The binder covers a mostly helical face of dihydroneopterin aldolase from Trichoplax, where hydrophobic side chains sit among acidic and basic ones, with a few loop residues at the edges. It is a nanobody of 116 residues, numbered sequentially along the chain rather than by an antibody scheme.

Target sequence: MAHILIKDLTMQAFVGIREEEFRNPQTVVLSLKIFTDINLARQKDDIHYTLNYVKVIEEIRLIVKRQHHKLLEYLGGDIISHLFASFDAIQHIELKVIKPKVVPDTKEVGVLISQDRSSYEAQ

Starting nanobody: QVQLVESGGGLVQPGGRLRLSCAASGFKSSFEFMQWYRQSPGTERELVAAIGIERDFTDYGDSVKGRFTISRDNAKTTVYLEMNSLKPEDTATYYCSAWDGRRRYWGRGTQVTVSS

Predicted complex (target, then binder):
């Protein structure tokens, strides 16, 4: 089984419930493992069946920019749903979304989400 | 059913301009954002521009920045792409896309051809 790893994609996002958080972006760091059906790409030797991580990151940036999310789990859920909707080859996603160094005595706080395409399609 | 219908494509000379439109219908809910993509045969689709509904943002692919402008009407049902200083490299099928928070929708595309 093959997967693409995106580690520590750092960007600014509008997250949180406080009024100033609606006007001021905060640093979030995203890490993903994206699992694809590599057998089809190998059978066809066709780039249209393989996943381009540059295009994946492009779509992630759009999701993060387009609206405010109150909770990191909702931001993470939106990212995952959008990737499933945008790339048919994706079968499973593991996503970590964190805010670095925002709580004393921790390096990071955030959410870990794991979702199969079947769960996305059942919604 | 949500439908996206592109129009305004055509043949234009280098240095020319075109305005593409994408009309959305099907009225279940507002979109969170809409986009223009383009694709030439044998290539991957390329993000051209994006515009947000809930946040006032626009974004552009590097190859079109400064030449193309995305905008929307006041009713937020139609998105436009103003294309200026067109080059042969801009020749492609242009697709409208929309994201409503759960589903992604695509139009059928409109052809833009830039040649002498």

All structures and effects here are computed, and none has been measured in the lab. Each trial mutates the best design so far, the working design, and is compared with it.

## Trial 1: F33W/E54L

The F33W/E54L variant's predicted affinity is far lower than the starting design's. The binder's Phe33, in CDR1, lies against the target's Leu62, Ile63, Arg66 and His82, while Glu54 in CDR2 has no lasting contact. The variant finds no reliable binding mode. Tryptophan may be too bulky here, but the two mutations can't be separated.

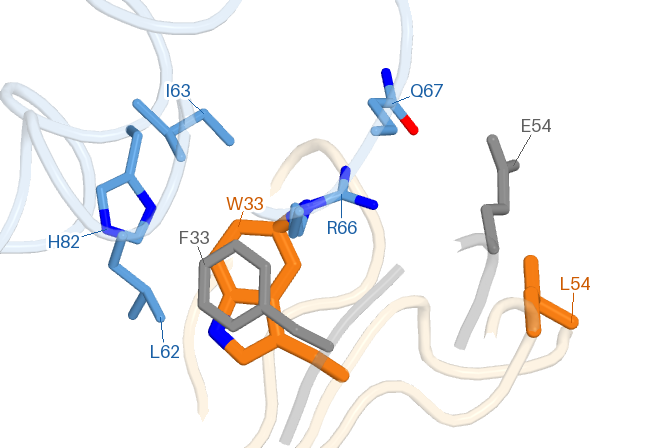
F33W/E54L near target Leu62, Ile63, Arg66, Gln67 and His82, with old side chains gray, new ones orange and target residues blue. Only one of the repeated predictions is pictured each time, with dashes for its possible hydrogen bonds; a bond that most other predictions lack is treated as absent in the text.

## Trial 2: A50S/R102N/R103I

A50S/R102N/R103I is predicted to impair binding severely. In the binder, Ala50 of CDR2 grazes the target's Leu62, and Arg103 of CDR3 brushes its Tyr120. Neighbouring Arg102 does more, hydrogen bonding to the target's Tyr120 and Gln123. The variant can't be placed with confidence, and any of the three mutations could be responsible.

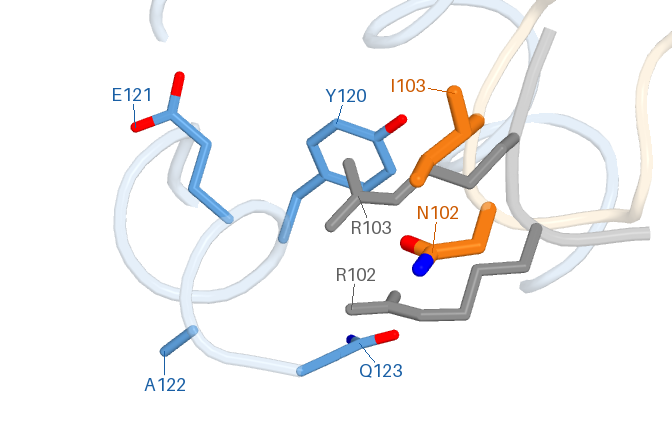
R102N and R103I overlaid on the working design's pose, beside target residues Tyr120 to Gln123.

## Trial 3: R55N/R104A

For R55N/R104A, the predicted outcome is a large loss of affinity. The binder's Arg55, in CDR2, rests on the target's Gln67. Arg104, in CDR3, forms a salt bridge with the target's Glu59, hydrogen bonds to Ser86, and lies along His82, Ala85 and Ser86. Alanine offers neither charge nor reach, which makes it the likelier cause of the poorly defined complex, though it isn't tested alone.

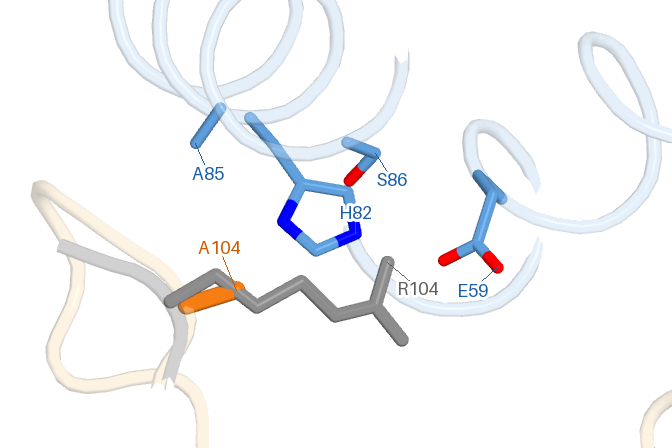
R104A overlaid on the working design's pose, with target Glu59, His82, Ala85 and Ser86.

## Trial 4: R104T

In the model, the R104T variant binds much less strongly than the working design. This single mutation is enough to leave no convincing pose. Threonine can hydrogen bond, but it is short and neutral, so the target's Glu59 presumably loses its salt bridge.

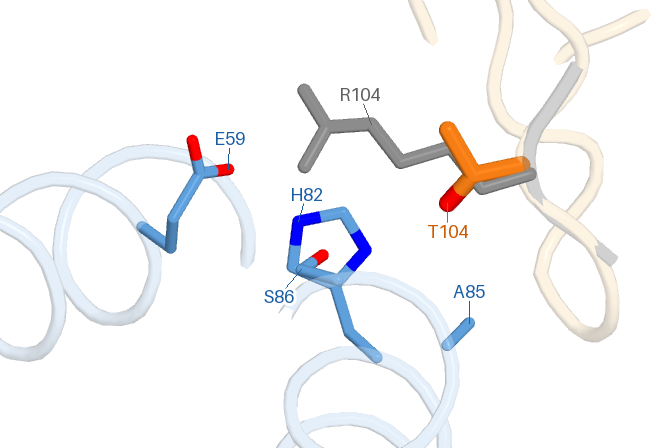
R104T overlaid on the working design's pose, with target Glu59, His82, Ala85 and Ser86.

## Trial 5: E54N/W99N

E54N/W99N leaves the nanobody a far weaker predicted binder. Its Trp99, in CDR3, spreads across the target's Ile63, Ser81, His82 and Ala85, a surface that asparagine is too small to cover. The variant has no dependable placement. Since the binder's Glu54 makes no steady contact, suspicion falls mainly on W99N.

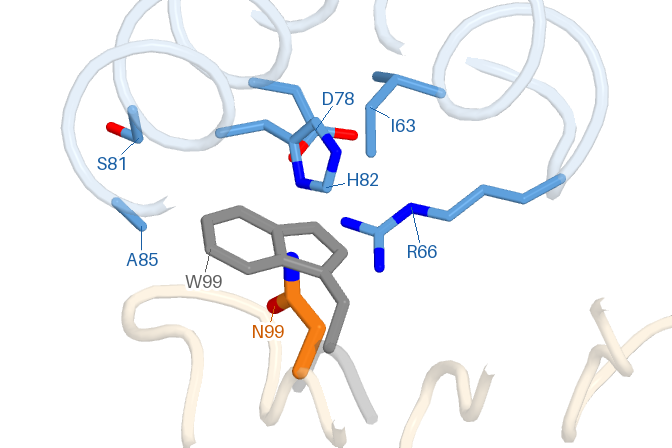
W99N near target Ile63, Arg66, Asp78, Ser81, His82 and Ala85.

## Trial 6: W99S

With W99S, the nanobody is expected to hold the target far less tightly. Removing the indole ring alone leaves the binding mode unresolved. That suggests the broad contact with the target's Ile63 and His82 is an anchor that a small polar residue can't supply.

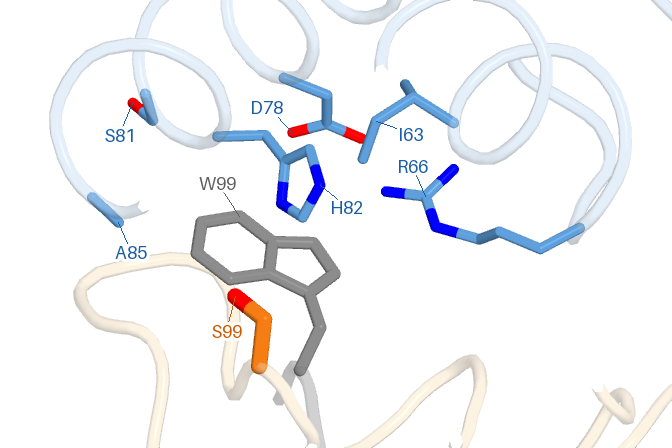
W99S overlaid on the working design's pose, with target Ile63, Arg66, Asp78, Ser81, His82 and Ala85.

## Trial 7: R102T

The R102T variant's computed affinity is much lower than the working design's, and its pose is uncertain. The binder's Arg102 bonds through its own backbone to the target's Tyr120, and also packs against Gln123 and bonds to that residue's backbone. Threonine probably can't reach as far, and its branched side chain may reshape CDR3.

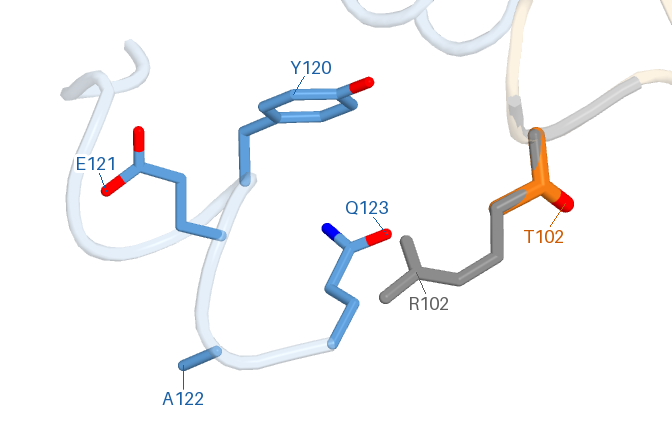
R102T overlaid on the working design's pose, beside target residues Tyr120 to Gln123.

## Trial 8: E32F/F57L

E32F/F57L is predicted to weaken binding sharply. The binder's Glu32, in CDR1, forms a salt bridge with the target's Arg66, although it also sits near the like-charged Asp78. Phe57, in CDR2, lies on the target's Lys65 and Arg66. Both mutations therefore alter partners of Arg66, and no credible complex emerges to show which matters more.

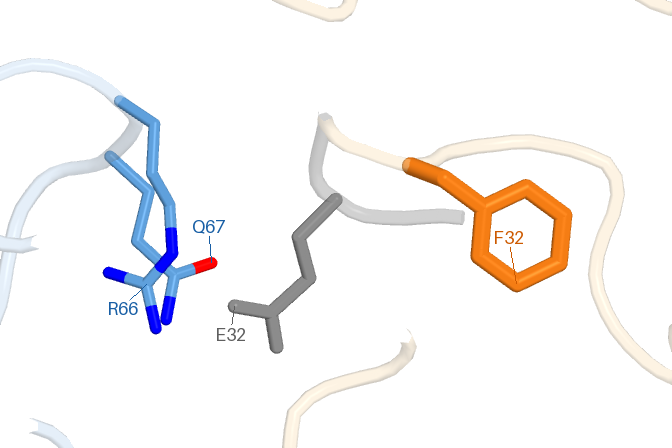
E32F overlaid on the working design's pose, near target Arg66 and Gln67.

## Trial 9: E32R/R55S

The predicted outcome of E32R/R55S is a gain of affinity. Reversing the charge at binder position 32 swaps its partners: Arg32 forms a salt bridge with the target's Asp78 and a hydrogen bond with Tyr74, while still lying against Arg66, now a like charge. The binder's Ser55 trades packing on the target's Gln67 for a hydrogen bond to the backbone of Arg66.

Nearby contacts shift too. The binder's Phe57 takes over from Phe33 on the target's Leu62, Trp99 exchanges the target's Ala85 for Asp78, and the backbone of Gly101 bonds to the target's Ser81. The new polar contacts plausibly outweigh the repulsion, but neither mutation can claim the gain alone. Both carry forward.

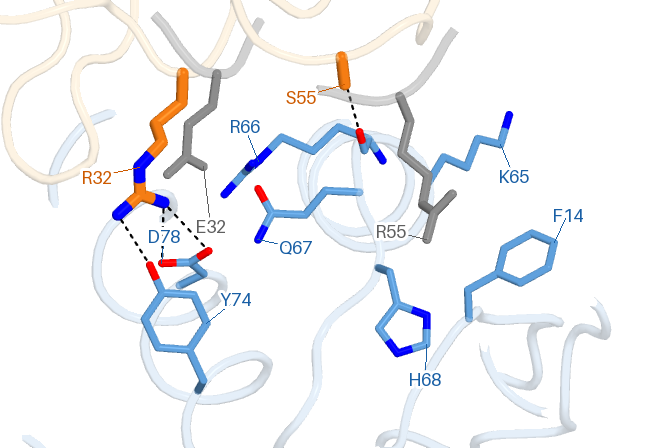
E32R and R55S among target residues including Lys65, Arg66, Gln67, Tyr74 and Asp78.

## Trial 10: F33L

The F33L variant is modelled as binding more strongly than the working design. The binder's Phe33 touches the target's Ile63, Arg66 and His82, whereas leucine keeps only Arg66. Meanwhile, the binder's Gln35 gains a hydrogen bond to the target's Glu59, and Ala50 settles onto Leu62. A smaller side chain may let its neighbours seat better. F33L joins the working design.

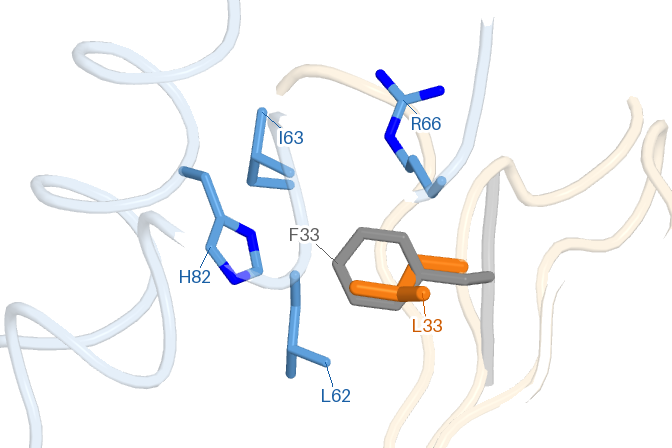
F33L beside target Leu62, Ile63, Arg66 and His82.

## Trial 11: G101E

G101E makes the nanobody a weaker predicted binder. This CDR3 position keeps its backbone bond to the target's Ser81, and the glutamate adds a salt bridge with Arg66 and a hydrogen bond with Tyr74. However, it sits near the target's negative Asp78, and the binder's Arg32 loses both Tyr74 and Asp78. The new contacts apparently displace a more useful set, so Gly101 stays.

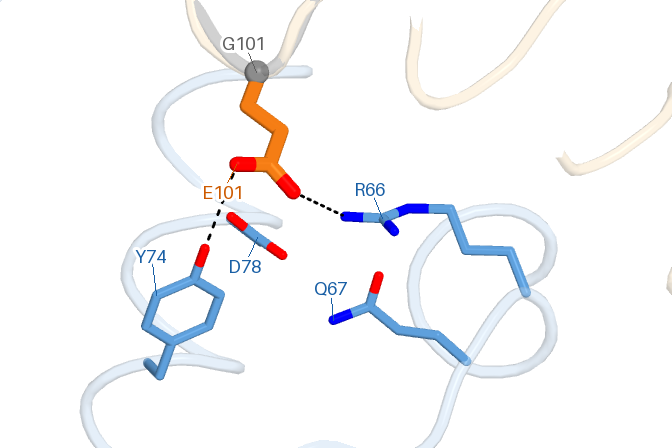
G101E near target Arg66, Gln67, Tyr74 and Asp78.

## Trial 12: R104N

R104N is expected to loosen binding greatly. As with threonine, no trustworthy pose remains. Asparagine has hydrogen-bonding groups, but it seems to lack the length and charge needed to run past the target's Ala85 and Ser86 and pair with Glu59.

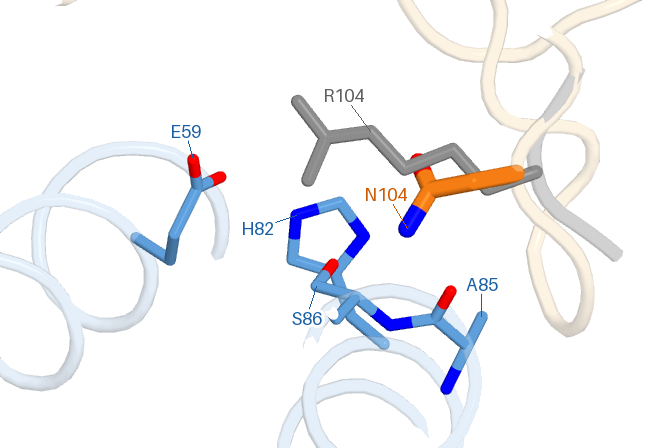
R104N overlaid on the working design's pose, with target Glu59, His82, Ala85 and Ser86.

## Trial 13: L33Y

The L33Y variant's predicted affinity is far below the working design's. Tyrosine keeps the target's Arg66 and regains Ile63, and the binder's Arg32 and Glu44 pick up contacts with the target's Gln67 and Asn52, respectively. But three binder residues lose partners: Arg32 loses Tyr74, Gln35 loses Glu59, and Phe57 loses Leu62. An aromatic ring here seems to crowd the interface, and the hydroxyl may add to the problem.

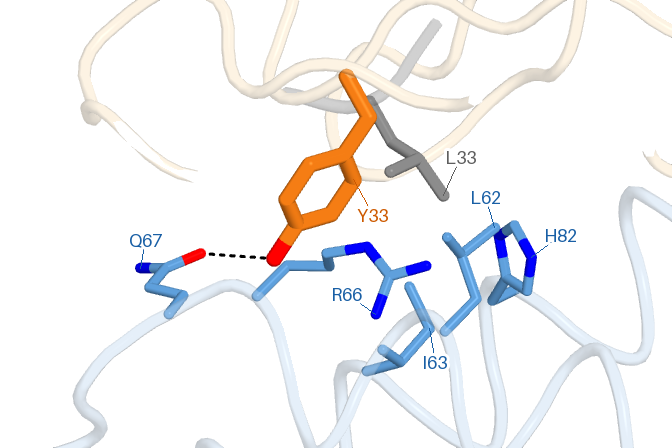
L33Y beside target Leu62, Ile63, Arg66, Gln67 and His82.

## Trial 14: S29R/G52A/R104K

S29R/G52A/R104K is predicted to improve binding. The binder's Lys104 preserves the salt bridge with the target's Glu59, the bond to Ser86 and the packing on Ala85 and Ser86, giving up only His82. Position 29, in CDR1, has no steady contact before or after, and Ala52, in CDR2, just grazes the target's Arg66.

Elsewhere, the binder's Glu44 gains packing on the target's Asn52, while Leu33, Arg45 and Arg102 lose contacts with the target's Arg66, Lys55 and Glu121, respectively. These changes don't explain the gain or tie it to one mutation, but they do show that lysine can fill arginine's role. All three mutations carry forward.

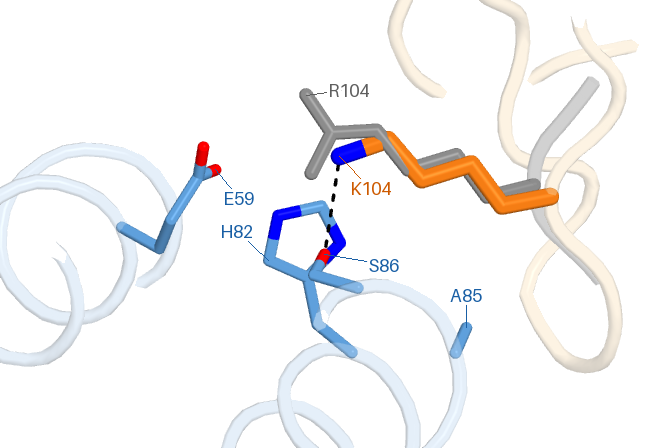
R104K with target Glu59, His82, Ala85 and Ser86.

## Trial 15: D59Y/W99H/K104A

For D59Y/W99H/K104A, the prediction is a steep loss of affinity. The binder's Asp59, in CDR2, touches the target's Leu62 and forms a salt bridge with Lys65. The mutations remove that charge, shrink the ring at binder position 99 and take away the partner of the target's Glu59. The complex is no longer well defined, and each change is a plausible contributor.

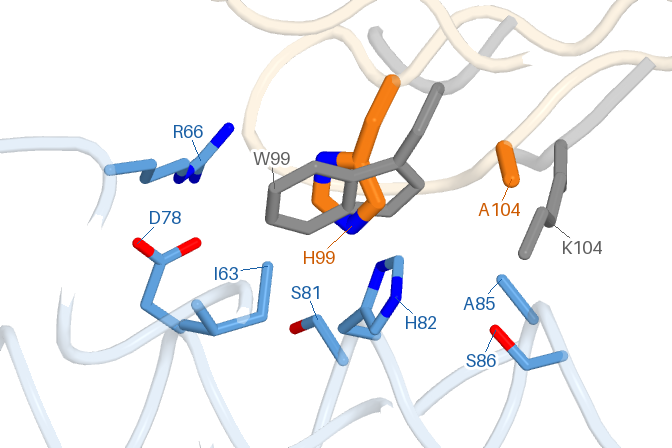
W99H and K104A near target Ile63, Arg66, Asp78, Ser81, His82, Ala85 and Ser86.

## Trial 16: Q35R

The Q35R variant is computed to bind much less strongly than the working design. At the end of CDR1, a hydrogen bond to the target's Glu59 becomes a salt bridge, and the binder's Leu33 touches Arg66 again. Yet framework residues Glu44 and Leu47 lose the target's Asn52 and Glu58, respectively. With the binder's Tyr37 and Lys104 already around Glu59, a bulky arginine may push the framework away.

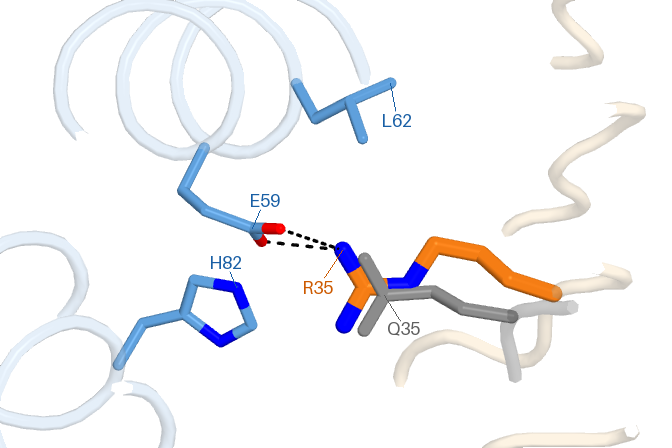
Q35R near target Glu59, Leu62 and His82.

## Trial 17: R32T/R102E

R32T/R102E is expected to leave the nanobody binding far less tightly, with no settled pose. Threonine at binder position 32 can't form a salt bridge with the target's Asp78. Glutamate at 102 puts a negative charge near the target's acidic Glu121, in place of the arginine that bonds to Gln123. Either could account for the result.

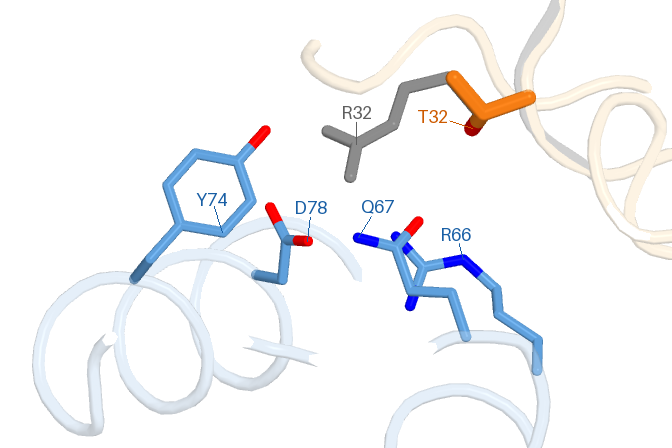
R32T overlaid on the working design's pose, with target Arg66, Gln67, Tyr74 and Asp78.

## The final design and what the target wants

The best design comes from trial 14 and carries S29R/E32R/F33L/G52A/R55S/R104K. Its interface is confidently modelled, and its predicted binding is far better than at the start.

Final nanobody: QVQLVESGGGLVQPGGRLRLSCAASGFKRSFRLMQWYRQSPGTERELVAAIAIESDFTDYGDSVKGRFTISRDNAKTTVYLEMNSLKPEDTATYYCSAWDGRRKYWGRGTQVTVSS

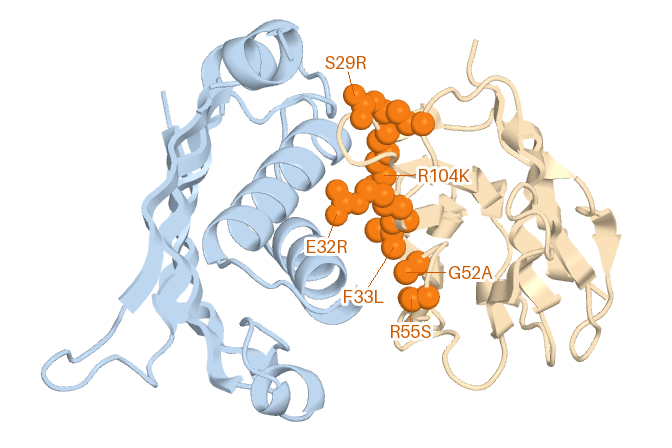
The final complex, with the target pale blue, the binder pale orange and side chains that differ from the start as orange spheres.

The predictions favor three CDR3 anchors, each supported by single mutations. Position 99 wants a large aromatic, tryptophan, over the target's Ile63, Asp78, Ser81 and His82. Position 104 wants a long cation, lysine or arginine, for the target's Glu59 and Ser86. Position 102 does best with arginine beside the target's Tyr120 and Gln123.

In CDR1, they favor arginine at 32, introduced together with Ser55, to engage the target's Tyr74 and Asp78, and a modest aliphatic side chain such as leucine at 33. The binder's Leu47, Ala50 and Phe57 cover the target's Leu62, its Gln35 and Tyr37 bond to Glu59, its Asp59 pairs with Lys65, and its Glu44 holds Asn52. Most of these supporting positions are not tested individually.

The predictions argue against short side chains at the anchors, aromatic bulk at 33, glutamate at 101 and arginine at 35. Those last two each add a salt bridge and still lower predicted affinity, so judge any new contact together with the ones it displaces.